Interviewer: The target is a CdiI immunity protein domain-containing protein from Erwiniaceae, with this sequence: MHNQQLNHLMGAYFNQDYYLSGETIEEVMQTYLDCEASDTIQALIEECAEFVKKVDAENVFYELYRYDFKPERWGLTSVAFLKLISGLASAFLSKGGINQ

The starting nanobody, numbered sequentially along its chain, is: QVQLVESGGGLVQAGGSLRLSCAASGRTDNIIIMAWFRQAPGKEREFVAAVYYGGLTDYADSVKGRFTISRDNAKNTVFLQMNSLKPEDTAVYYCAADGGTYNVRTASAYDYWGQGTQVTVSS

Predicted structure:
Amino acid sequence: MHNQQLNHLMGAYFNQDYYLSGETIEEVMQTYLDCEASDTIQALIEECAEFVKKVDAENVFYELYRYDFKPERWGLTSVAFLKLISGLASAFLSKGGINQ
Amino acid sequence: QVQLVESGGGLVQAGGSLRLSCAASGRTDNIIIMAWFRQAPGKEREFVAAVYYGGLTDYADSVKGRFTISRDNAKNTVFLQMNSLKPEDTAVYYCAADGGTYNVRTASAYDYWGQGTQVTVSS
């Protein structure tokens, strides 16, 4: 139940293949957002908000996702990365992800 | 493409409060991050606070608990409520927008800047 949408995002979109394509975080997120139902995207936003509240969020993120994605390679803490993708997702939904 | 206009600066006694505003205009529909930086005389511009489109925030340690950043996405406006002001908070405060994706605390991550508003805290 915890981190279900984060697990999917990291495993399917931010896995080792993002290195091969040269994609930016924003480009990977745009692919994710274009592929999906607004309720899935909303759940991701909520998971990010809960994750950044963890006292040990940096270590938890590293333990969960170290084989998929390392935000420090882009000069980001894990918390900053989570805030960024949540902001991108929120902006996407406000522009029309709700109008189906 | 994006213009930022700050307001709300001024002179205030230590312990007092000020509220800064920054209105964004132009092509604002892709602004994900808005932030405040400040620069005191003889010092480098330093990060104060940032707010993401979804409402998540980040604060410099020196202002945490005293300052609150917020945004009104409908008006493309960011606010900085500054409480318990100290003489050390004296600086020109700059609004920044459309930040880079990699280091929100670094000025080079932001593409658009306001002209700045002076905040002076007297002892």

Designer: Every structure and every change in binding described here is a prediction rather than a measurement.

Interviewer: What happens with G99P, in the nanobody's CDR3?

Designer: The design ranks better and becomes the parent for further edits. Neither glycine nor proline keeps a lasting contact with the target here, but the binder's Tyr102 gains packing against target Leu76. Proline restricts the backbone, so it may help indirectly by shaping the loop.

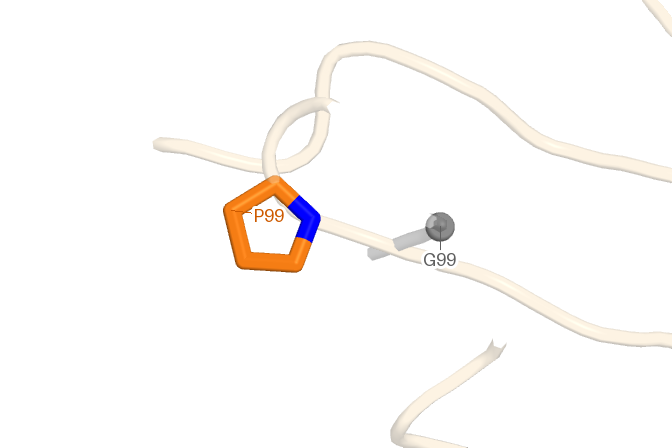
G99P, with the old binder laid onto the new pose and no target residue near enough to draw; close-ups show old side chains gray, new ones orange and target residues blue. Here and below, any dashes link polar atoms that lie close in one sampled model; the text goes by what most predictions agree on, which may be fewer bonds.

Interviewer: How about Y102L, N103Q and R105S, all in CDR3?

Designer: Predicted affinity decreases, so the parent stays. Leu102 keeps the tyrosine's contacts with target Ile25, Leu76 and Leu84, but loses Trp74 and both the packing and the hydrogen bond with Glu26. Binder position 103 still only grazes target Gly75, and 105 remains uninvolved. A new salt bridge from binder Asp58 to target Lys83 apparently cannot compensate.

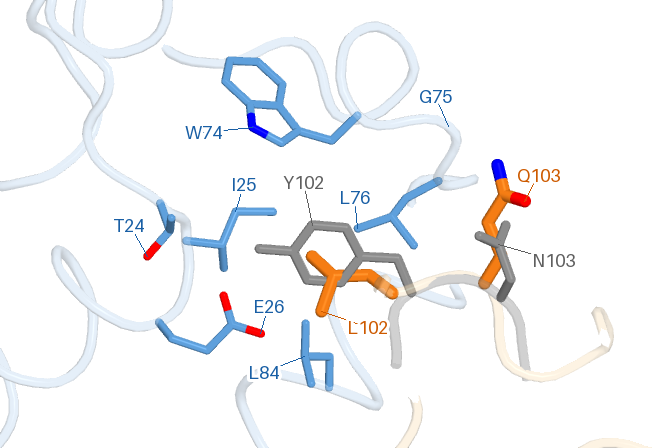
Y102L and N103Q beside target Ile25, Glu26, Trp74, Gly75, Leu76 and Leu84.

Interviewer: And D29S and N30S in CDR1, together with Y102A?

Designer: That design ranks far worse. In the parent, the Asp29 backbone and Asn30 both hydrogen-bond to target Lys95, and neither serine does. Ala102 reaches only target Leu76. Both loops lose contacts, so the cost cannot be assigned to one edit.

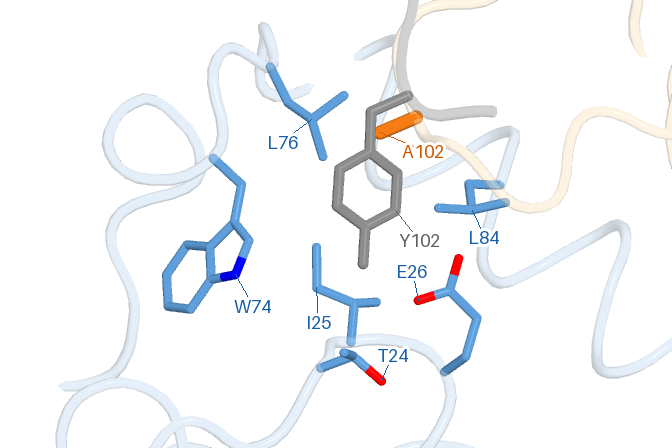
Y102A among target Ile25, Glu26, Trp74, Leu76 and Leu84.

Interviewer: What does D29I do alone?

Designer: Predicted affinity decreases sharply, and the nanobody can no longer be placed reliably on the target. Asp29 bonds to target Lys95 through its backbone, which isoleucine also has, so that contact alone doesn't explain the result. The aspartate may support the shape of CDR1, or its negative charge may suit the nearby lysine.

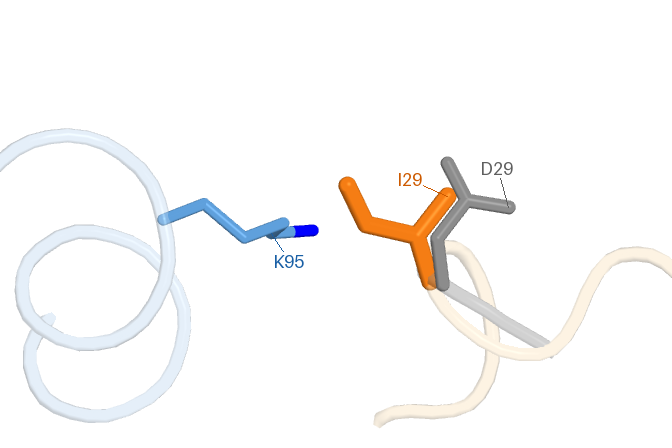
D29I laid onto the parent's pose, near target Lys95.

Interviewer: Suppose N30S is combined with Y102R and T106R in CDR3.

Designer: It ranks far below the parent. Ser30 loses the hydrogen bond to target Lys95, and Arg102 merely brushes target Leu76. Binder position 106 has no lasting contact before or after. A flexible, charged arginine is probably a poor substitute for a ring lying against mostly hydrophobic side chains.

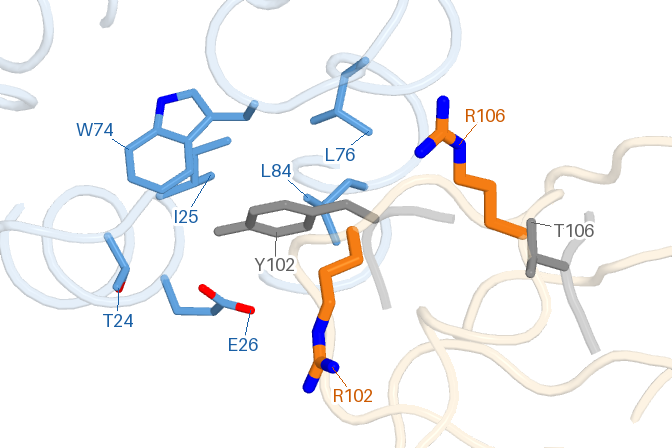
Y102R and T106R, with target Ile25, Glu26, Trp74, Leu76 and Leu84.

Interviewer: What about Y53Q, in CDR2?

Designer: There is a large decrease in predicted affinity, with no dependable binding geometry. The parent's Tyr53 lies along a target helix, over Gly87, Ser90, Ala91 and Ser94, and hydrogen-bonds to Ser94. Such small residues plausibly leave room for a broad, flat ring. Glutamine can form hydrogen bonds but offers no comparable face.

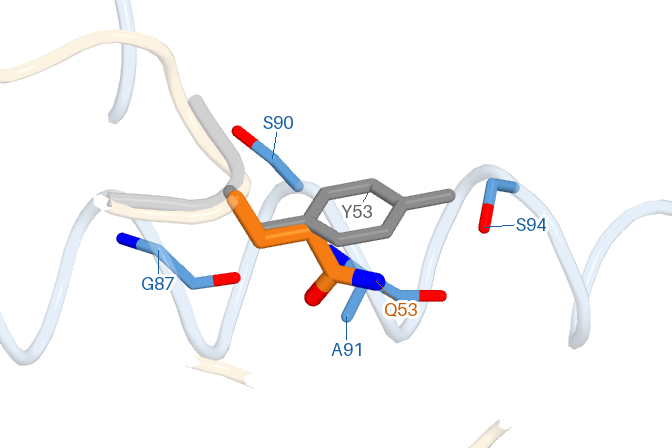
Y53Q laid onto the parent's pose, beside target Gly87, Ser90, Ala91 and Ser94.

Interviewer: How do L56T, Y102L and N103E fare together?

Designer: They rank far worse, and the pose is too uncertain to read new contacts. In the parent, Leu56 in CDR2 rests against target Ala49 and Lys83, which a shorter, more polar threonine may cover poorly. The design also removes the Tyr102 ring and adds a charge where Asn103 skims target Gly75. Any of these could contribute.

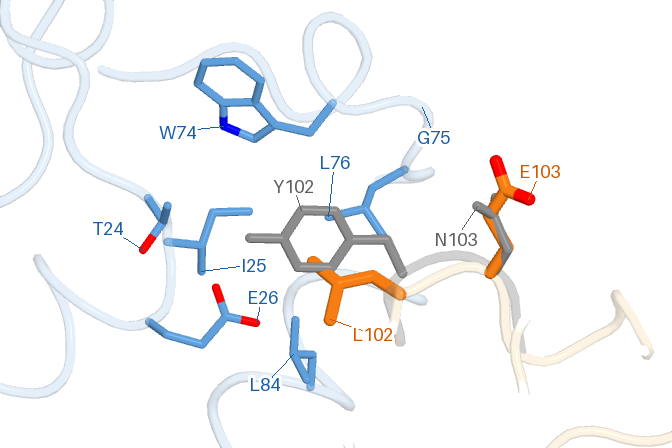
Y102L and N103E laid onto the parent's pose, with target Ile25, Glu26, Trp74, Gly75, Leu76 and Leu84.

Interviewer: What comes of Y53S, L56Y and Y102F?

Designer: Predicted affinity decreases greatly, again without a trustworthy pose. Ser53 lacks the ring that covers the target helix, Tyr56 is bulkier than the leucine beside target Lys83, and Phe102 lacks the hydroxyl that presumably bonds to target Glu26. Whether phenylalanine alone would be tolerated remains open.

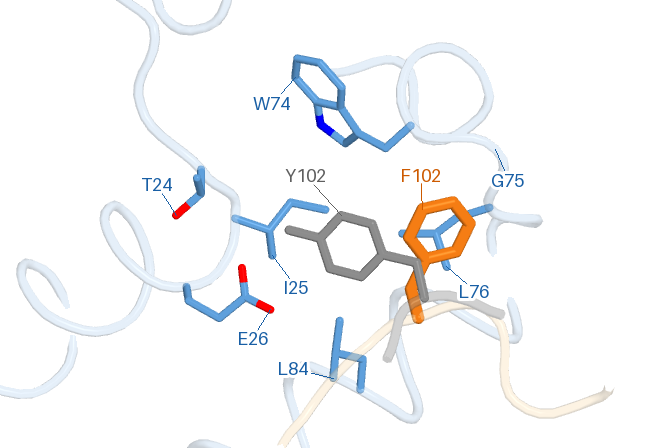
Y102F laid onto the parent's pose, among target Ile25, Glu26, Trp74, Leu76 and Leu84.

Interviewer: And L56F with G100V and Y102A?

Designer: The design ranks much worse, although two edits add contacts. Phe56 keeps target Ala49 and Lys83 and also reaches Val52 and Ser86. In CDR3, Val100 settles against target Glu26 and Leu84, where glycine hardly meets Glu26. Ala102, however, retains only target Leu76. The added packing seems unable to replace what the tyrosine supplies.

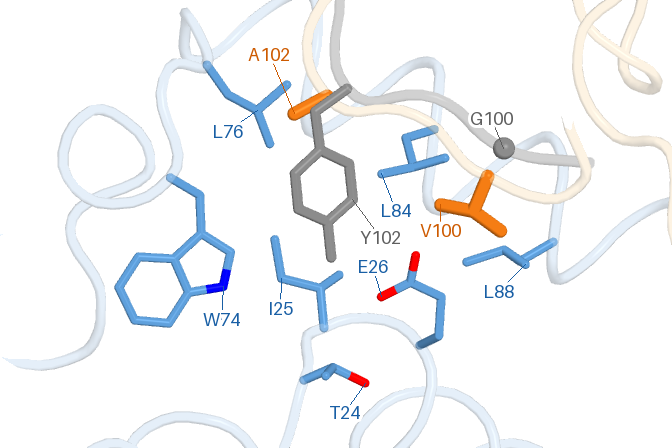
Y102A and G100V, with target Ile25, Glu26, Trp74, Leu76, Leu84 and Leu88.

Interviewer: What about I33V in CDR1, with P99G and Y110W in CDR3?

Designer: Predicted affinity increases, and this design becomes the parent, with glycine restored at 99. None of the three positions holds a lasting target contact before or after, though binder Thr101 gains packing against target Leu84. The edits may adjust how the loops sit, but the contacts don't establish that or show which edit matters.

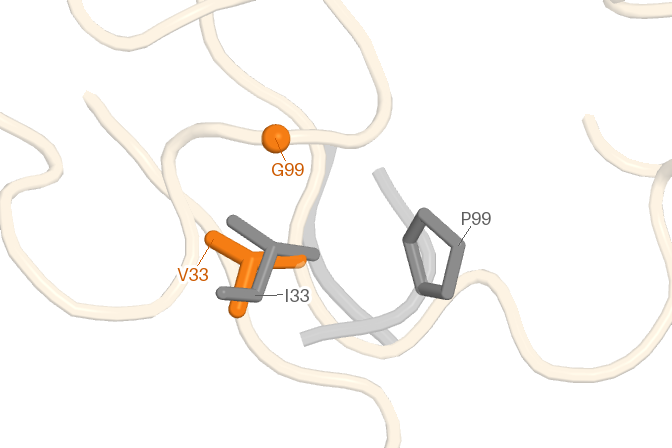
I33V and P99G, with no target residue close enough to be drawn.

Interviewer: From that parent, what does Y52N do in CDR2?

Designer: It ranks far worse and yields no reliable placement. The binder's Tyr52 lies against target Lys83 and Leu84. An aromatic ring can cover both a leucine and the hydrocarbon stem of a lysine, whereas asparagine is probably too short and polar for that.

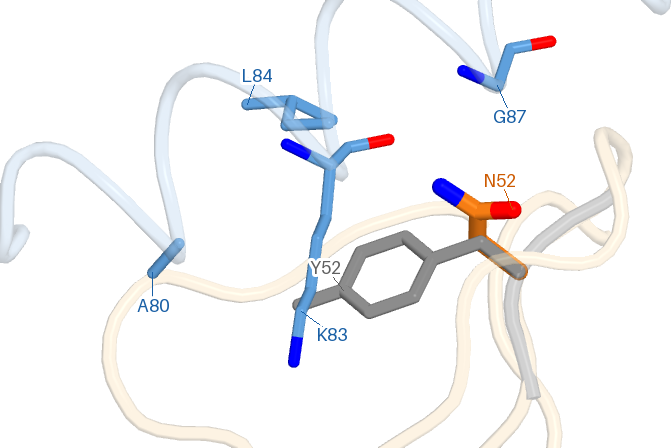
Y52N laid onto the parent's pose, near target Ala80, Lys83, Leu84 and Gly87.

Interviewer: How about Y53F and D58E in CDR2, plus Y102S?

Designer: Predicted affinity decreases steeply. Phe53 covers the same stretch of target helix but loses the hydrogen bond to Ser94. Ser102 is left with a faint touch on target Leu76. Those losses apparently outweigh two gains: Glu58 makes a salt bridge with target Lys83, which aspartate scarcely reaches, and the binder's Asp29 backbone bonds to target Lys95.

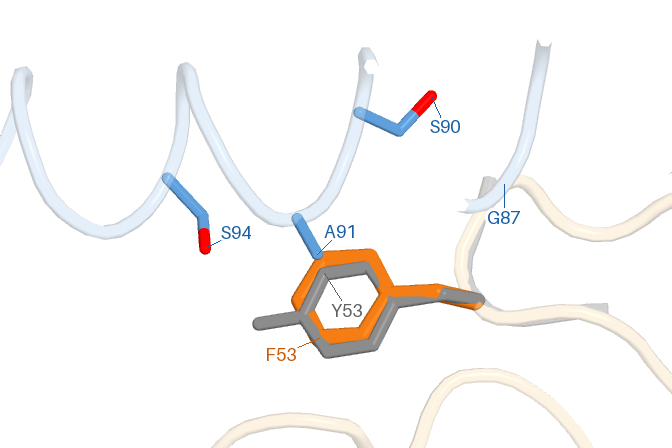
Y53F beside target Gly87, Ser90, Ala91 and Ser94.

Interviewer: And if Y53F comes with L56E and D58F?

Designer: That ranks far worse too, with a pose too doubtful to interpret. The edits remove the Tyr53 hydroxyl, put a charge where Leu56 meets target Ala49 and Lys83, and replace an acid near that lysine with a ring. Glutamate might look like a partner for lysine, but nonpolar packing may matter more here. The combination cannot settle that.

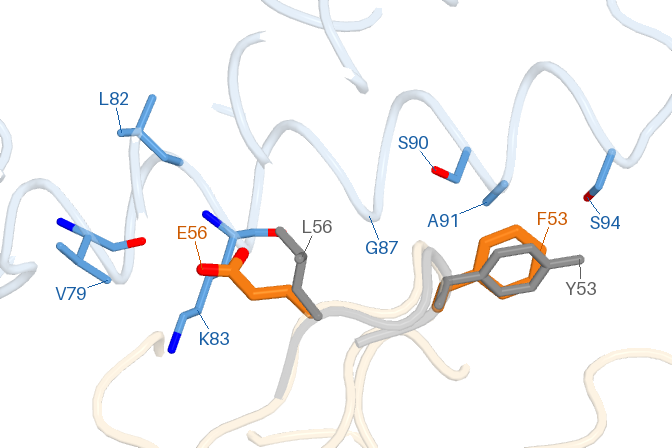
Y53F and L56E laid onto the parent's pose, with target Lys83, Gly87, Ser90, Ala91 and Ser94.

Interviewer: What happens with G100V, Y102R and R105E in CDR3?

Designer: A large decrease in predicted affinity follows. Val100 again adds packing with target Glu26 and Leu84, while Glu105 stays uninvolved. Arg102 lies against target Trp74 and Leu76 but loses Ile25, Leu84 and Glu26, despite that glutamate's opposite charge. Gaining a backbone hydrogen bond from binder Asp29 to target Lys95 and a salt bridge from binder Asp58 to target Lys83 doesn't rescue the design.

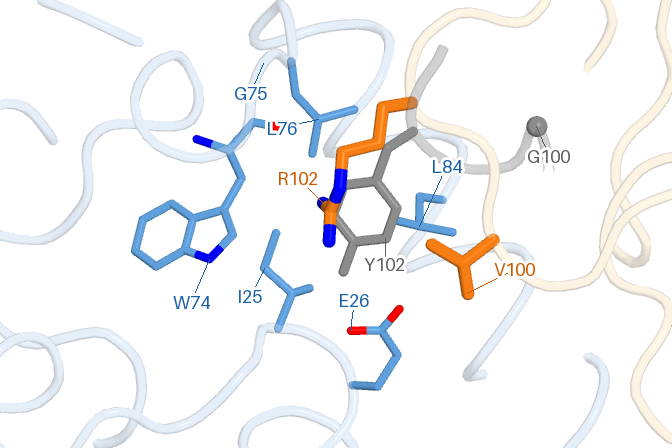
Y102R and G100V among target Ile25, Glu26, Trp74, Gly75, Leu76 and Leu84.

Interviewer: What does N30F do in CDR1?

Designer: The design ranks much worse, and the nanobody shifts on the target. The hydrogen bond from Asn30 to target Lys95 disappears, and Phe30 makes only glancing contact with target Val52. A phenyl ring cannot bond as the amide does, which suggests this polar contact helps position the binder.

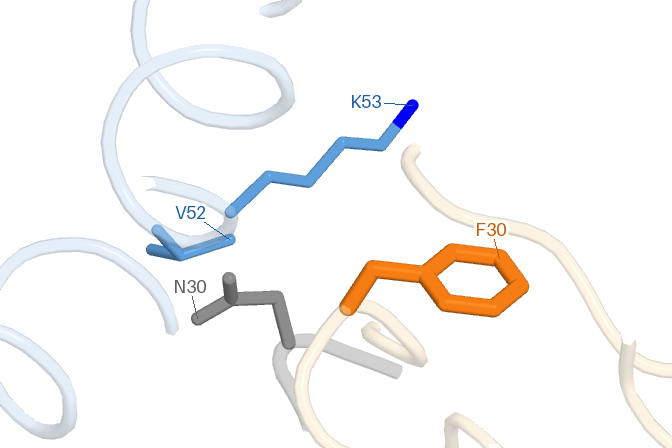
N30F, with the old binder laid onto the new pose, near target Val52 and Lys53.

Interviewer: And Y102N by itself?

Designer: Predicted affinity decreases markedly. Asn102 only skims target Trp74, Gly75 and Leu76, losing Ile25, Leu84 and the hydrogen bond to Glu26. This edit isolates the position, and it suggests that a hydrogen-bonding group is of little use without the ring's reach and surface.

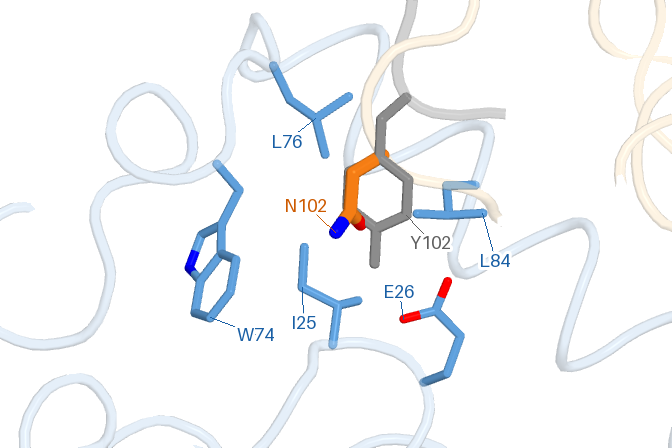
Y102N with target Ile25, Glu26, Trp74, Leu76 and Leu84.

Interviewer: How does I32T fare, in CDR1?

Designer: It ranks far worse, and no convincing pose emerges. The parent's Ile32 sits against Gly87 and Leu88 on the target helix. Threonine is similarly branched but smaller, and its hydroxyl probably suits this nonpolar spot poorly.

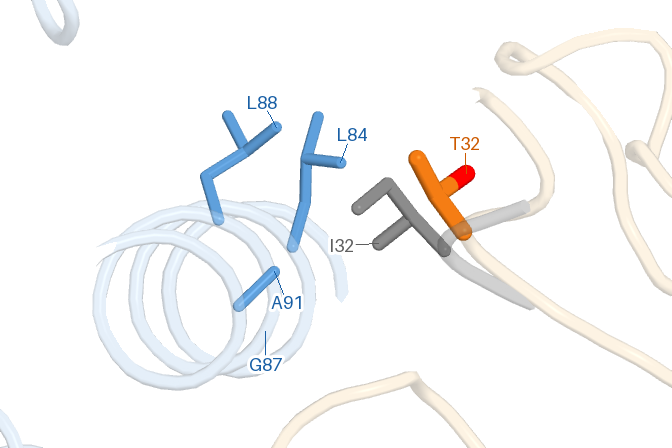
I32T laid onto the parent's pose, beside target Leu84, Gly87, Leu88 and Ala91.

Interviewer: What about L56F, Y102A and T106R?

Designer: Predicted affinity decreases by a wide margin. Phe56 again extends its contacts to target Val52 and Ser86, and Arg106 finds no steady partner. Ala102 hardly meets target Trp74 and Leu76, and neighbouring binder Thr101 loses target Leu84. Any benefit of the phenylalanine may be hidden by the missing tyrosine.

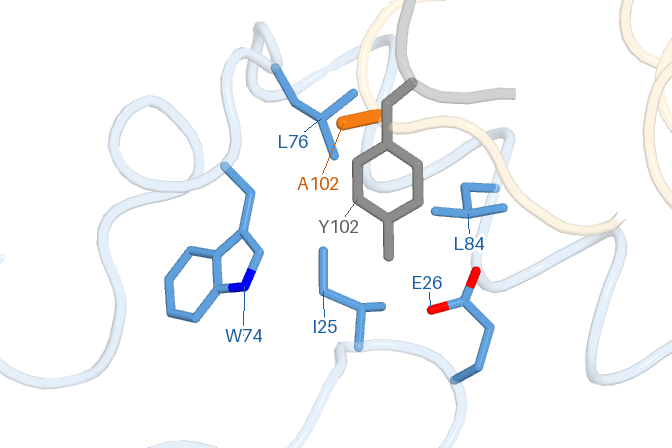
Y102A beside target Ile25, Glu26, Trp74, Leu76 and Leu84.

Interviewer: And Y102G alone?

Designer: It ranks far worse than the parent. With no side chain, Gly102 keeps just a trace of contact with target Leu76. Binder Thr101 trades target Leu84 for Glu26, and binder Asp29 gains a backbone hydrogen bond to target Lys95. Losing the ring is the likely cause, and glycine may also loosen the loop.

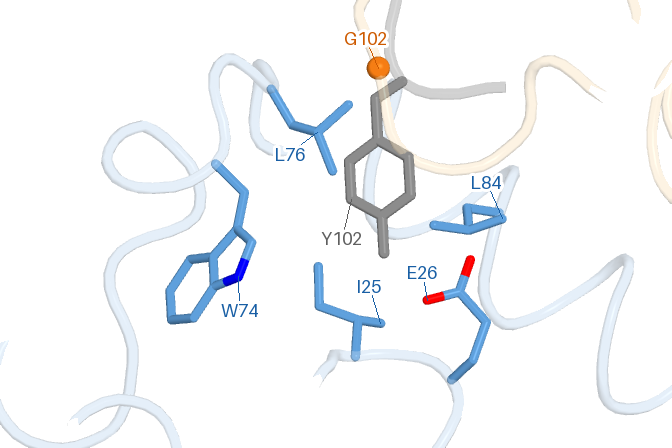
Y102G among target Ile25, Glu26, Trp74, Leu76 and Leu84.

Interviewer: Which design is best overall?

Designer: The one made by I33V, P99G and Y110W, which ranks far better than the start and has a confidently predicted interface. Because position 99 returns to glycine, it differs from the start only by I33V and Y110W. Its sequence is: QVQLVESGGGLVQAGGSLRLSCAASGRTDNIIVMAWFRQAPGKEREFVAAVYYGGLTDYADSVKGRFTISRDNAKNTVFLQMNSLKPEDTAVYYCAADGGTYNVRTASAWDYWGQGTQVTVSS

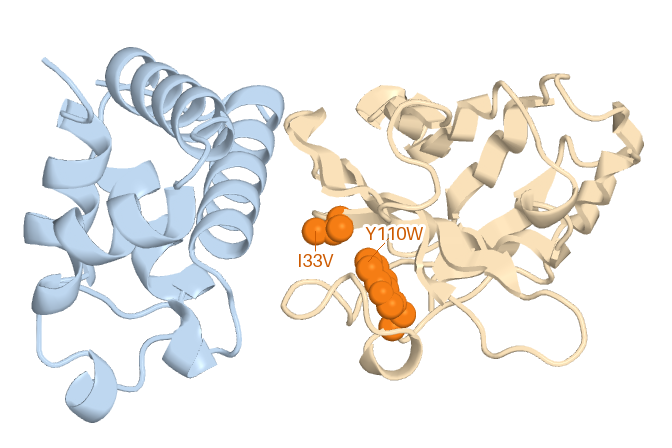
The final complex, with the target pale blue, the binder pale orange and the side chains from I33V and Y110W as orange spheres.

Interviewer: So what does this target want from a binder?

Designer: The predictions favor aromatic and aliphatic side chains along the target's helical surface from Lys83 to Lys95. That means binder Tyr52 against target Lys83 and Leu84, binder Ile32 against target Gly87 and Leu88, and binder Tyr53 across the helix's small residues, bonding to target Ser94. The binder's Leu56 adds nonpolar contact with target Ala49 and Lys83, although no edit tests it alone. For polar contacts, the predictions favor Asn30 bonding to target Lys95, with Asp29 kept beside it, and the best design retains a backbone bond from Thr57 to target Lys83.

In CDR3 they favor tyrosine at 102, which spans target Ile25, Trp74, Leu76 and Leu84 and hydrogen-bonds to Glu26, with binder Thr101 alongside on target Leu84. Every design that replaces this tyrosine ranks worse.

The predictions argue against shrinking the interface rings, making Ile32 polar, or putting hydrophobic residues at binder positions 29 and 30. Extra packing or a salt bridge elsewhere never makes up for losing Tyr102 in these designs. The increases in predicted affinity come from edits that make no steady target contact themselves and leave the contacting side chains intact.